# Substitutions in a nanobody against an Eisenbergiella DUF4351 protein

The target is a DUF4351 domain-containing protein from Eisenbergiella.

Target sequence: MSIFEYNEEEEMRKLREGEREIWEKRGKAKGKAEDLLLILEFRWTVPGWLKERIFQEADALQLESWMKAAMSAGTMKDFLEKTGLSET

Starting nanobody, numbered sequentially rather than by an antibody scheme: QVQLQESGGGLVMTGGSLRLSCAVSGRTSSYWGIAWFRQAPGKEREFVSGMNWDGTLIYSADSVKDRFTISRDKTKNTVYLQMNSLKPEDTAVYYCAAAEWFDKQDYDSTSAYDYWGQGTQVTVSS

Predicted structure:
């Protein structure tokens, strides 16, 4: 194996590992977004803009914080105020 | 902002019928909730009947569910409470209430509603 072939194999391995880590984080965030939507829909009809914003969020910790807010909110208005979420 | 104005109250004999109206002014959406509450002298305000704005979810208190019907006229932004087979215990001030977000679980609590009308008196005599 030449030094060029070895370097190419290592670079491809690093790329695959980086892609897997990104994919795993997105899957975790998607799961939490689905859980958050379920919590909200139990009480309120979730508007389309809010559903889109929730599924755009890639930070699982942010989604978890919103889930805690949703579980403690008295109204949808209260939830939106606590989280700062708004259309646009 | 939303403003609510009730009308249609009055004096009626036991067994009679009345239809209450709630005129809704201001901007609403399919997510809004609207409900009728009532308050008899010396009692707490209690839930009568409520619905989400598009009418796909309707709830009524057990004491009135076979006699009272909530409905909405989509063309007039008006909500109705049809009250049939009225009884003396139905005597109360009836309030229309609205929430920006209909609560599927807490629809029967006054705390779920942010906008209130002035009320209309219903008196049912023997």
């Amino acid at each position: 194996m030449s030094i060029f072939e070895y370097n190419e194999e290592e670079e491809m391995r690093k790329l695959r590992e980086g892609e897997r880590e990104i994919w795993e984080k997105r899957g975790k965030a998607k799961g939490k977004a689905e859980d958050l939507l379920l919590i909200l829909e139990f009480r309120w009809t979730v508007p389309g803009w809010l559903k889109e914003r929730i599924f755009q969020e890639a930070d699982a910790l942010q989604l978890e914080s919103w889930m805690k807010a949703a579980m403690s909110a008295g109204t949808m208005k209260d939830f939106l105020e606590k989280t700062g979420l708004s259309e646009t | 902002q939303v403003q609510l104005q009730e009308s249609g109250g009055g004096l009626v004999m036991t067994g009679g019928s009345l239809r209450l109206s709630c005129a809704v002014s201001g901007r609403t959406s399919s997510y809004w909730g609207i409900a009728w509450f009532r308050q008899a002298p010396g009692k707490e305000r209690e839930f009568v009947s409520g619905m989400n704005w598009d009418g796909t979810l309707i709830y009524s208190a057990d004491s009135v569910k076979d006699r009272f019907t909530i409905s909405r006229d989509k063309t007039k932004n008006t909500v109705y409470l049809q009250m049939n087979s009225l009884k003396p215990e139905d005597t109360a001030v009836y309030y229309c209430a609205a929430a920006e977000w209909f609560d599927k679980q807490d629809y029967d609590s006054t705390s779920a509603y942010d906008y209130w009308g002035q009320g209309t008196q219903v008196t049912v005599s023997s």

All structures and outcomes here are computed predictions rather than measurements, so real binding may differ.

## 1. F102Y

Binder F102, in CDR3, only grazes target R43 and W44. What happens when F102Y adds a hydroxyl to its ring?

Predicted binding is sharply reduced, and the variant has no reliable placement on the target. Such light contacts do not explain the loss.

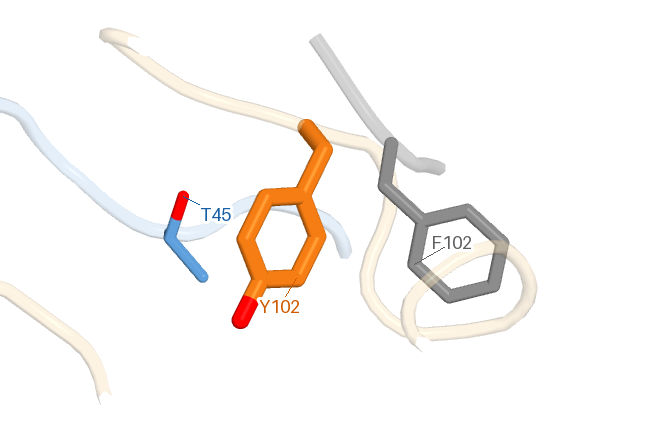
F102Y, with the old side chain in gray, the new one in orange and target T45 in blue. The close-ups each come from a single predicted structure, whose polar contacts are dashed; the text goes by what most predictions agree on, which may be fewer bonds.

## 2. K104R

Binder K104, in CDR3, forms a salt bridge with target E41 and hydrogen-bonds to its backbone. It also rests against target R43 and W44, bonding backbone to backbone with R43. Does K104R, which keeps the charge, make a difference?

It is expected to enhance affinity, and this variant becomes the parent sequence. Arginine retains those contacts and adds hydrogen bonds to target T45 and the W44 backbone, while binder D103 gains packing against target R43. The broad guanidinium group probably reaches acceptors that lysine cannot engage at once.

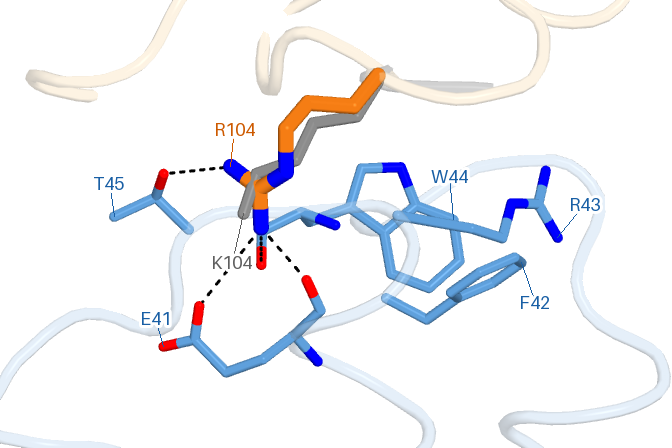
K104R beside target E41 through T45.

## 3. W53Y

Binder W53, in CDR2, brushes target T45. Can the smaller ring of W53Y serve here?

The substitution is expected to hurt badly. Tyrosine makes no lasting target contact, binder W101 loses target P47, and binder D106 loses its salt bridge to target R43. Tryptophan's bulk may support neighbouring CDR3.

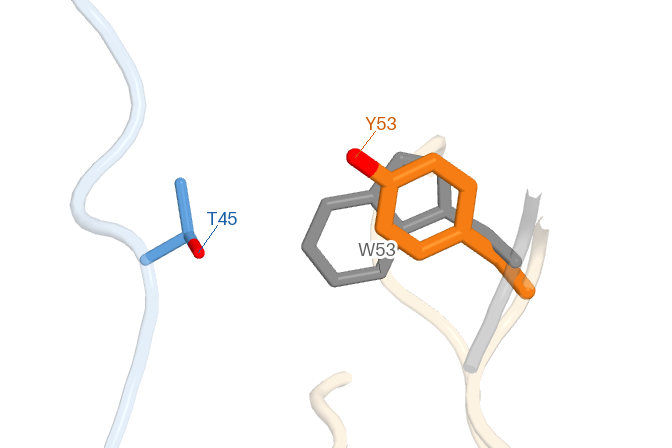
W53Y near target T45.

## 4. R104M and D114G

Binder R104 bonds with target E41, R43, W44 and T45, while binder D114, also in CDR3, hydrogen-bonds to target T75 and leans on K77. What follows when R104M and D114G remove both charges?

Predicted binding is greatly reduced, with no dependable bound arrangement. Lost side-chain hydrogen bonds are a plausible cause, though neither substitution can be singled out.

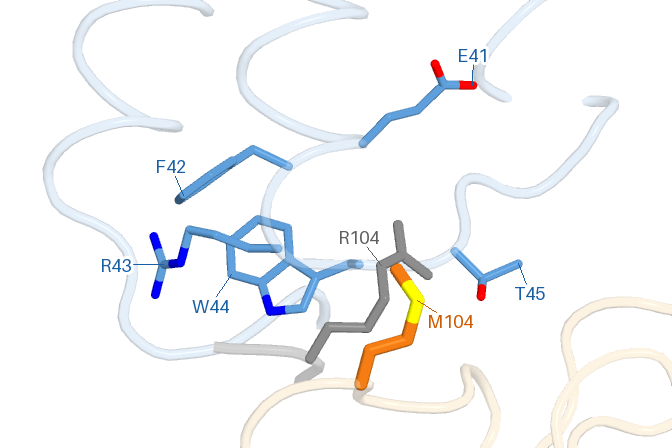
R104M beside target E41 through T45.

## 5. Y31W and D103E

Binder Y31, in CDR1, lies against target T45 and P47. Binder D103, in CDR3, contacts target R43 and W44, forming a salt bridge with R43. Is there room for the larger relatives introduced by Y31W and D103E?

Together they are expected to reduce affinity severely, and the complex becomes uncertain. Either side chain, or both, might be too large for its site.

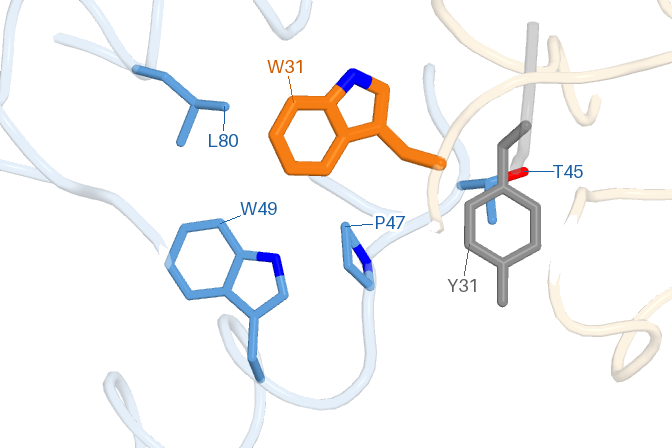
Y31W with target T45, P47, W49 and L80.

## 6. W101Y and R104K

Binder W101, in CDR3, nestles against target P47, M76, K77 and L80, while binder R104 bonds along the target's E41 to T45 stretch. How does W101Y fare alongside the reversion R104K?

The pair is expected to hurt considerably. Tyrosine touches the same residues, but lysine lacks the bonds to target T45 and the W44 backbone. Binder D106 loses its salt bridge, although binder D103 gains a hydrogen bond to target W44 and binder D114 a salt bridge to target K77. Given variant 2, the reversion probably contributes.

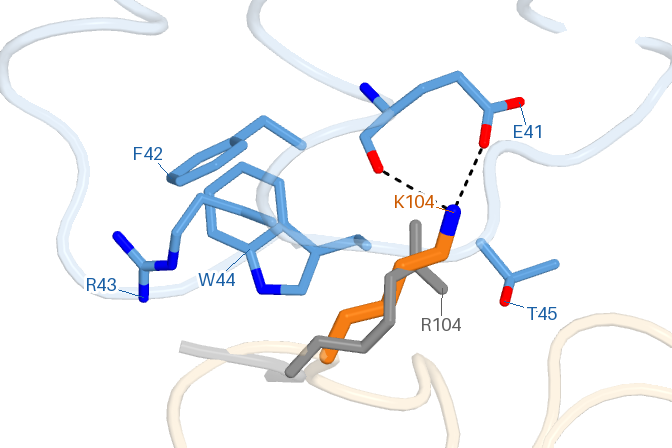
R104K beside target E41 through T45.

## 7. W101Y

What about W101Y alone, replacing the ring that covers target P47, M76, K77 and L80?

Predicted binding is again much reduced. Tyrosine keeps those partners and binder D114 gains the salt bridge to target K77. However, binder R104 loses its salt bridge to target E41 and its packing against W44, and binder D103 no longer packs against target R43. A smaller ring may reseat the whole loop.

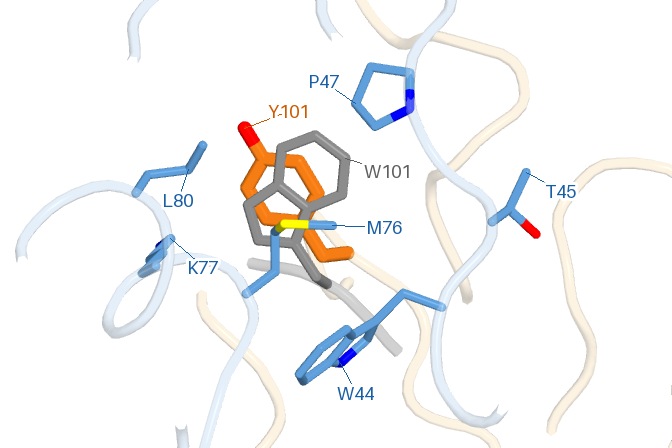
W101Y among target W44, T45, P47, M76, K77 and L80.

## 8. R104E

Binder R104 pairs with target E41 and donates hydrogen bonds to the target backbone. What does reversing its charge with R104E do?

It is expected to reduce affinity drastically, leaving no convincing binding geometry. Glutamate cannot donate those bonds and probably repels target E41.

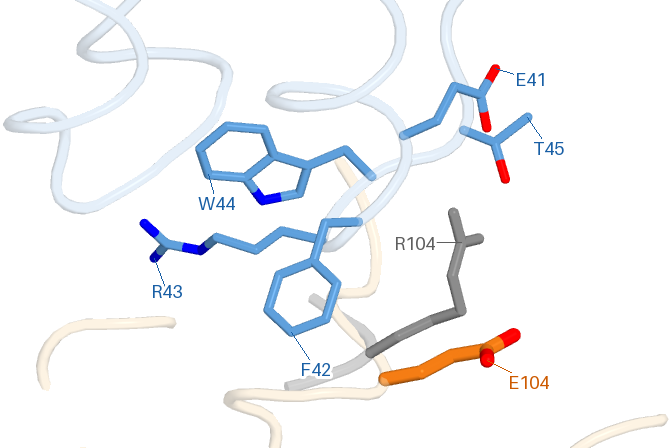
R104E laid onto the parent's pose, beside target E41 through T45.

## 9. E100Q

Binder E100, in CDR3, forms a salt bridge with target K77. E100Q keeps the shape without the charge, so is shape enough?

Predicted binding is strongly reduced. Glutamine finds no steady partner, and the salt bridge from binder D106 to target R43 also disappears. The charge likely helps position CDR3.

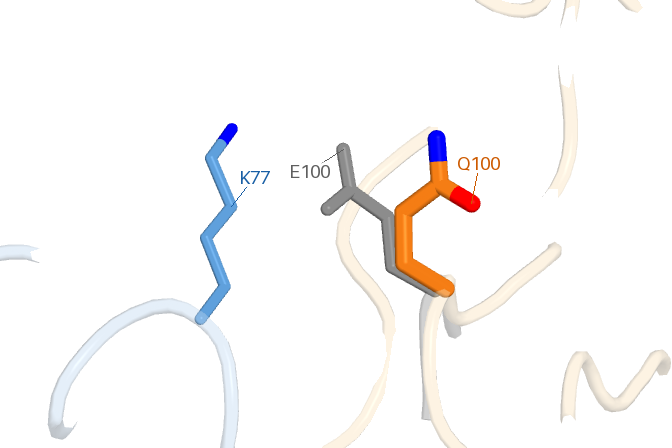
E100Q near target K77.

## 10. W101Q

Binder W101 meets target P47, M76, K77 and L80. How does that surface receive the polar amide of W101Q?

This is expected to hurt greatly, and no trustworthy complex emerges. Taken with the tyrosine result, it suggests that this mostly nonpolar patch prefers a broad hydrophobic ring.

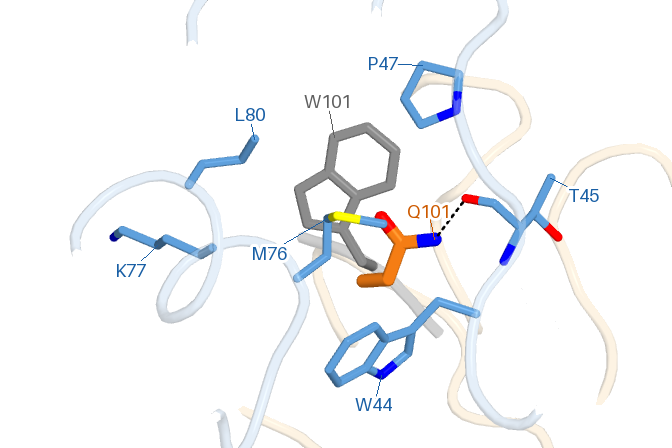
W101Q among target W44, T45, P47, M76, K77 and L80.

## 11. R104Q

Binder R104 offers a charge to target E41 and hydrogen bonds reaching to T45. Can R104Q, a neutral donor, stand in?

The variant is expected to reduce affinity substantially. Glutamine bonds to the backbone of target E41 and F42 and keeps the R43 contacts, but loses the salt bridge and the contacts with W44 and T45. Charge and reach both seem to matter.

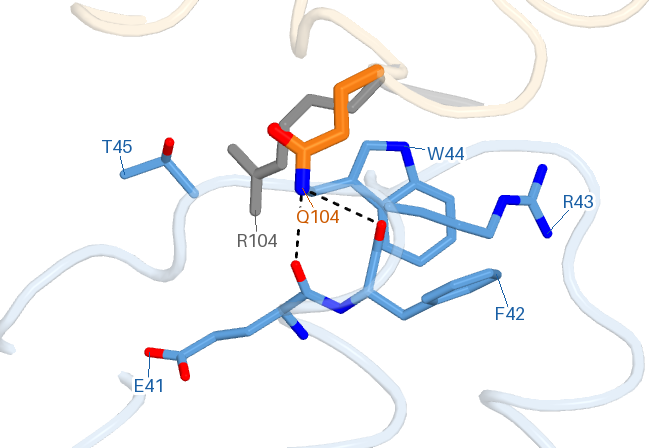
R104Q beside target E41 through T45.

## 12. R104D and S111G

Binder R104 engages the target's E41 to T45 stretch, whereas binder S111, in CDR3, only skims target G74 and T75. What comes of combining R104D and S111G?

Predicted binding is heavily reduced, and the nanobody's position is unresolved. A short acid near target E41 probably suffers as glutamate does, though glycine may contribute too.

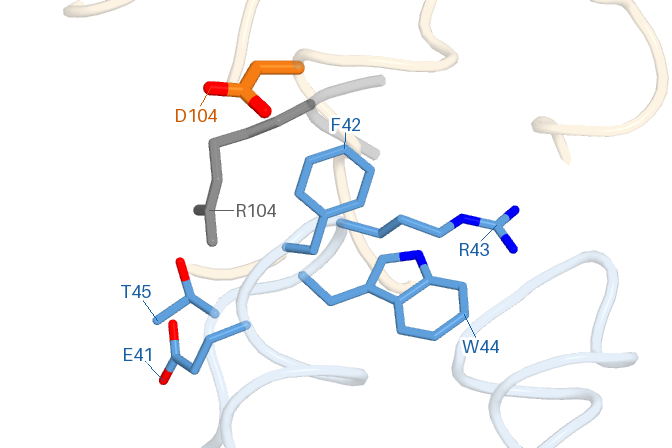
R104D laid onto the parent's pose, beside target E41 through T45.

## 13. D114W

Binder D114 hydrogen-bonds to target T75 and rests against K77. Does the large ring of D114W suit this spot?

It is expected to hurt severely, with no reliable docking. Tryptophan presumably sacrifices the hydrogen bond and crowds a polar site.

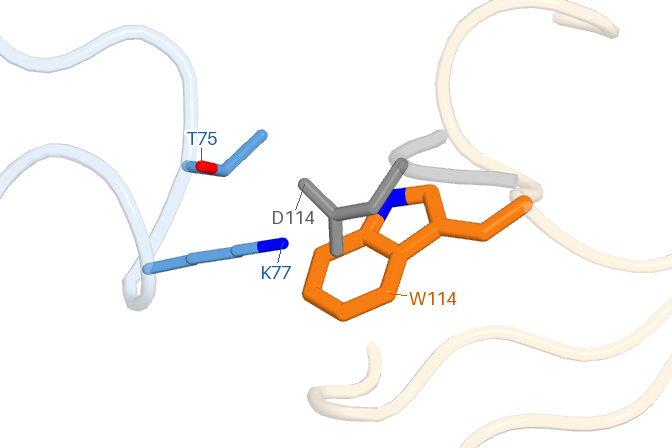
D114W near target T75 and K77.

## 14. F102G

Binder F102 makes only glancing contact with target R43 and W44. What if F102G removes the side chain?

Predicted binding is steeply reduced, and the bound arrangement is unclear. Since tyrosine also fares poorly, phenylalanine may fit snugly within the nanobody and shape CDR3.

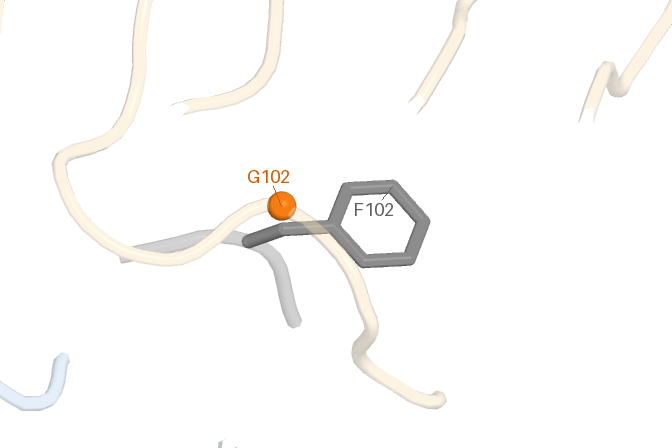
F102G laid onto the parent's pose, with no target residue close enough to draw.

## 15. D103L

Binder D103 lies against target R43 and W44 and pairs with R43's charge. Can the similarly sized, nonpolar side chain of D103L take over?

The substitution is expected to reduce affinity sharply, yielding no credible complex. Packing alone probably cannot replace the salt bridge.

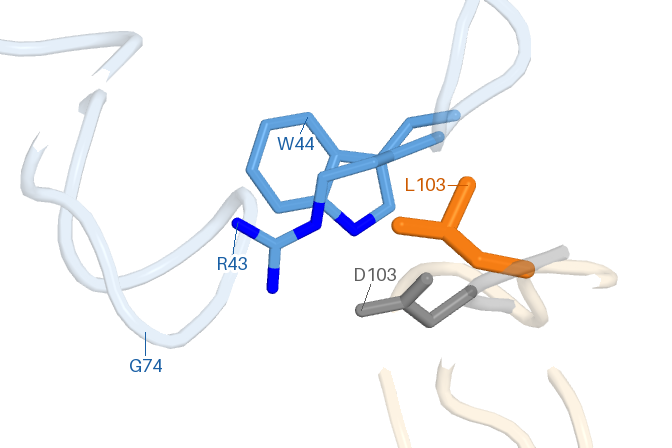
D103L laid onto the parent's pose, with target R43, W44 and G74.

## 16. D106Q and S111H

In CDR3, binder D106 forms a salt bridge with target R43, and binder S111 lightly touches target G74 and T75. Where do D106Q and S111H lead?

Predicted binding is improved, and both join K104R in the parent sequence. Glutamine only grazes target R43, histidine still just skims G74 and T75, and binder D114 gains packing against target T75. The loop may settle more comfortably, but the contacts do not clearly explain the gain, and neither substitution can take sole credit.

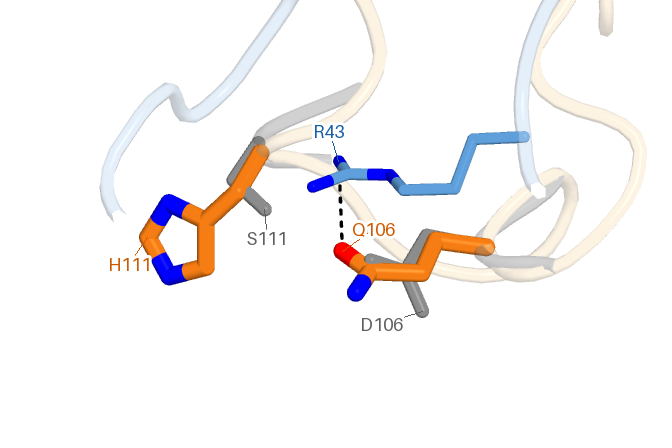
D106Q and S111H, with target R43.

## 17. D114Y

Binder D114 now lies against target T75 and K77 while hydrogen-bonding to T75. Does D114Y, a ring bearing a hydroxyl, fit?

It is expected to hurt a great deal. Tyrosine holds no persistent target contact. As with tryptophan, an aromatic ring seems a poor replacement for a compact acid.

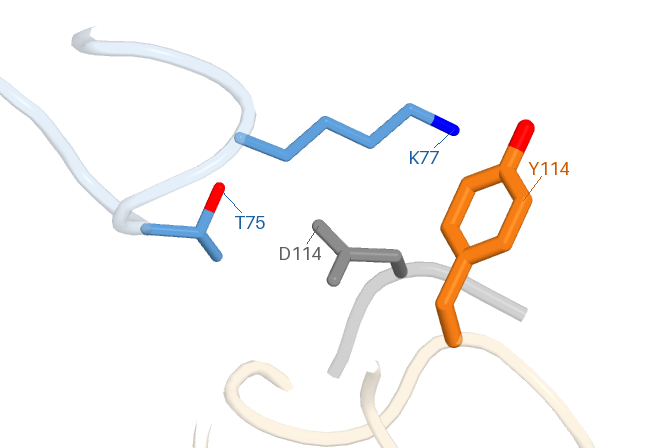
D114Y near target T75 and K77.

## 18. D103L

Binder D103 still contacts target R43 and W44, retaining its salt bridge. Does D103L behave differently in the new parent sequence?

Here too, predicted binding is greatly reduced, without a dependable placement. The repeated result suggests that target R43 needs a negative partner at this position.

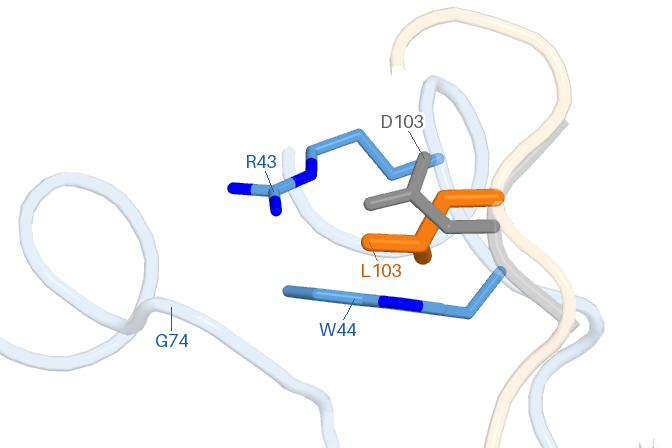
D103L laid onto the updated parent's pose, with target R43, W44 and G74.

## What the predictions favor

The best design is variant 16, carrying K104R, D106Q and S111H. Its predicted binding is improved over the starting nanobody, and its interface is modelled with confidence.

Final sequence: QVQLQESGGGLVMTGGSLRLSCAVSGRTSSYWGIAWFRQAPGKEREFVSGMNWDGTLIYSADSVKDRFTISRDKTKNTVYLQMNSLKPEDTAVYYCAAAEWFDRQQYDSTHAYDYWGQGTQVTVSS

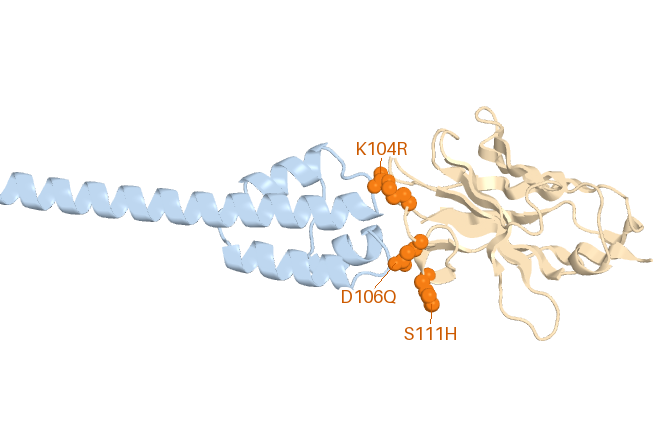
The final complex, with the target pale blue, the binder pale orange and the side chains changed by K104R, D106Q and S111H as orange spheres.

CDR3 carries most of the modelled interface. Along the target's E41 to T45 stretch, the predictions favor arginine at binder position 104, a long, positive donor that bonds to the backbone and to T45. Its salt bridge to target E41 is absent from the final model, so the hydrogen bonds may matter more. Beside it, binder D103 supplies an acid for target R43, and binder Q105, never varied, bonds to the backbone of target F42.

Over target P47, M76, K77 and L80, the predictions favor the broad ring of binder W101. Nearby they prefer acids, with binder E100 against target K77 and the compact D114 against target T75 and K77. Binder Y31 adds aromatic packing against target T45 and P47, as binder Y115 does against target K77.

The predictions argue against shrinking binder W101, replacing R104, neutralizing E100 or D103, or putting aromatic bulk at 114. They also favor keeping binder W53 and F102, despite their faint target contacts. Binder positions 106 and 111 offer room for change, with glutamine and histidine favored as a pair.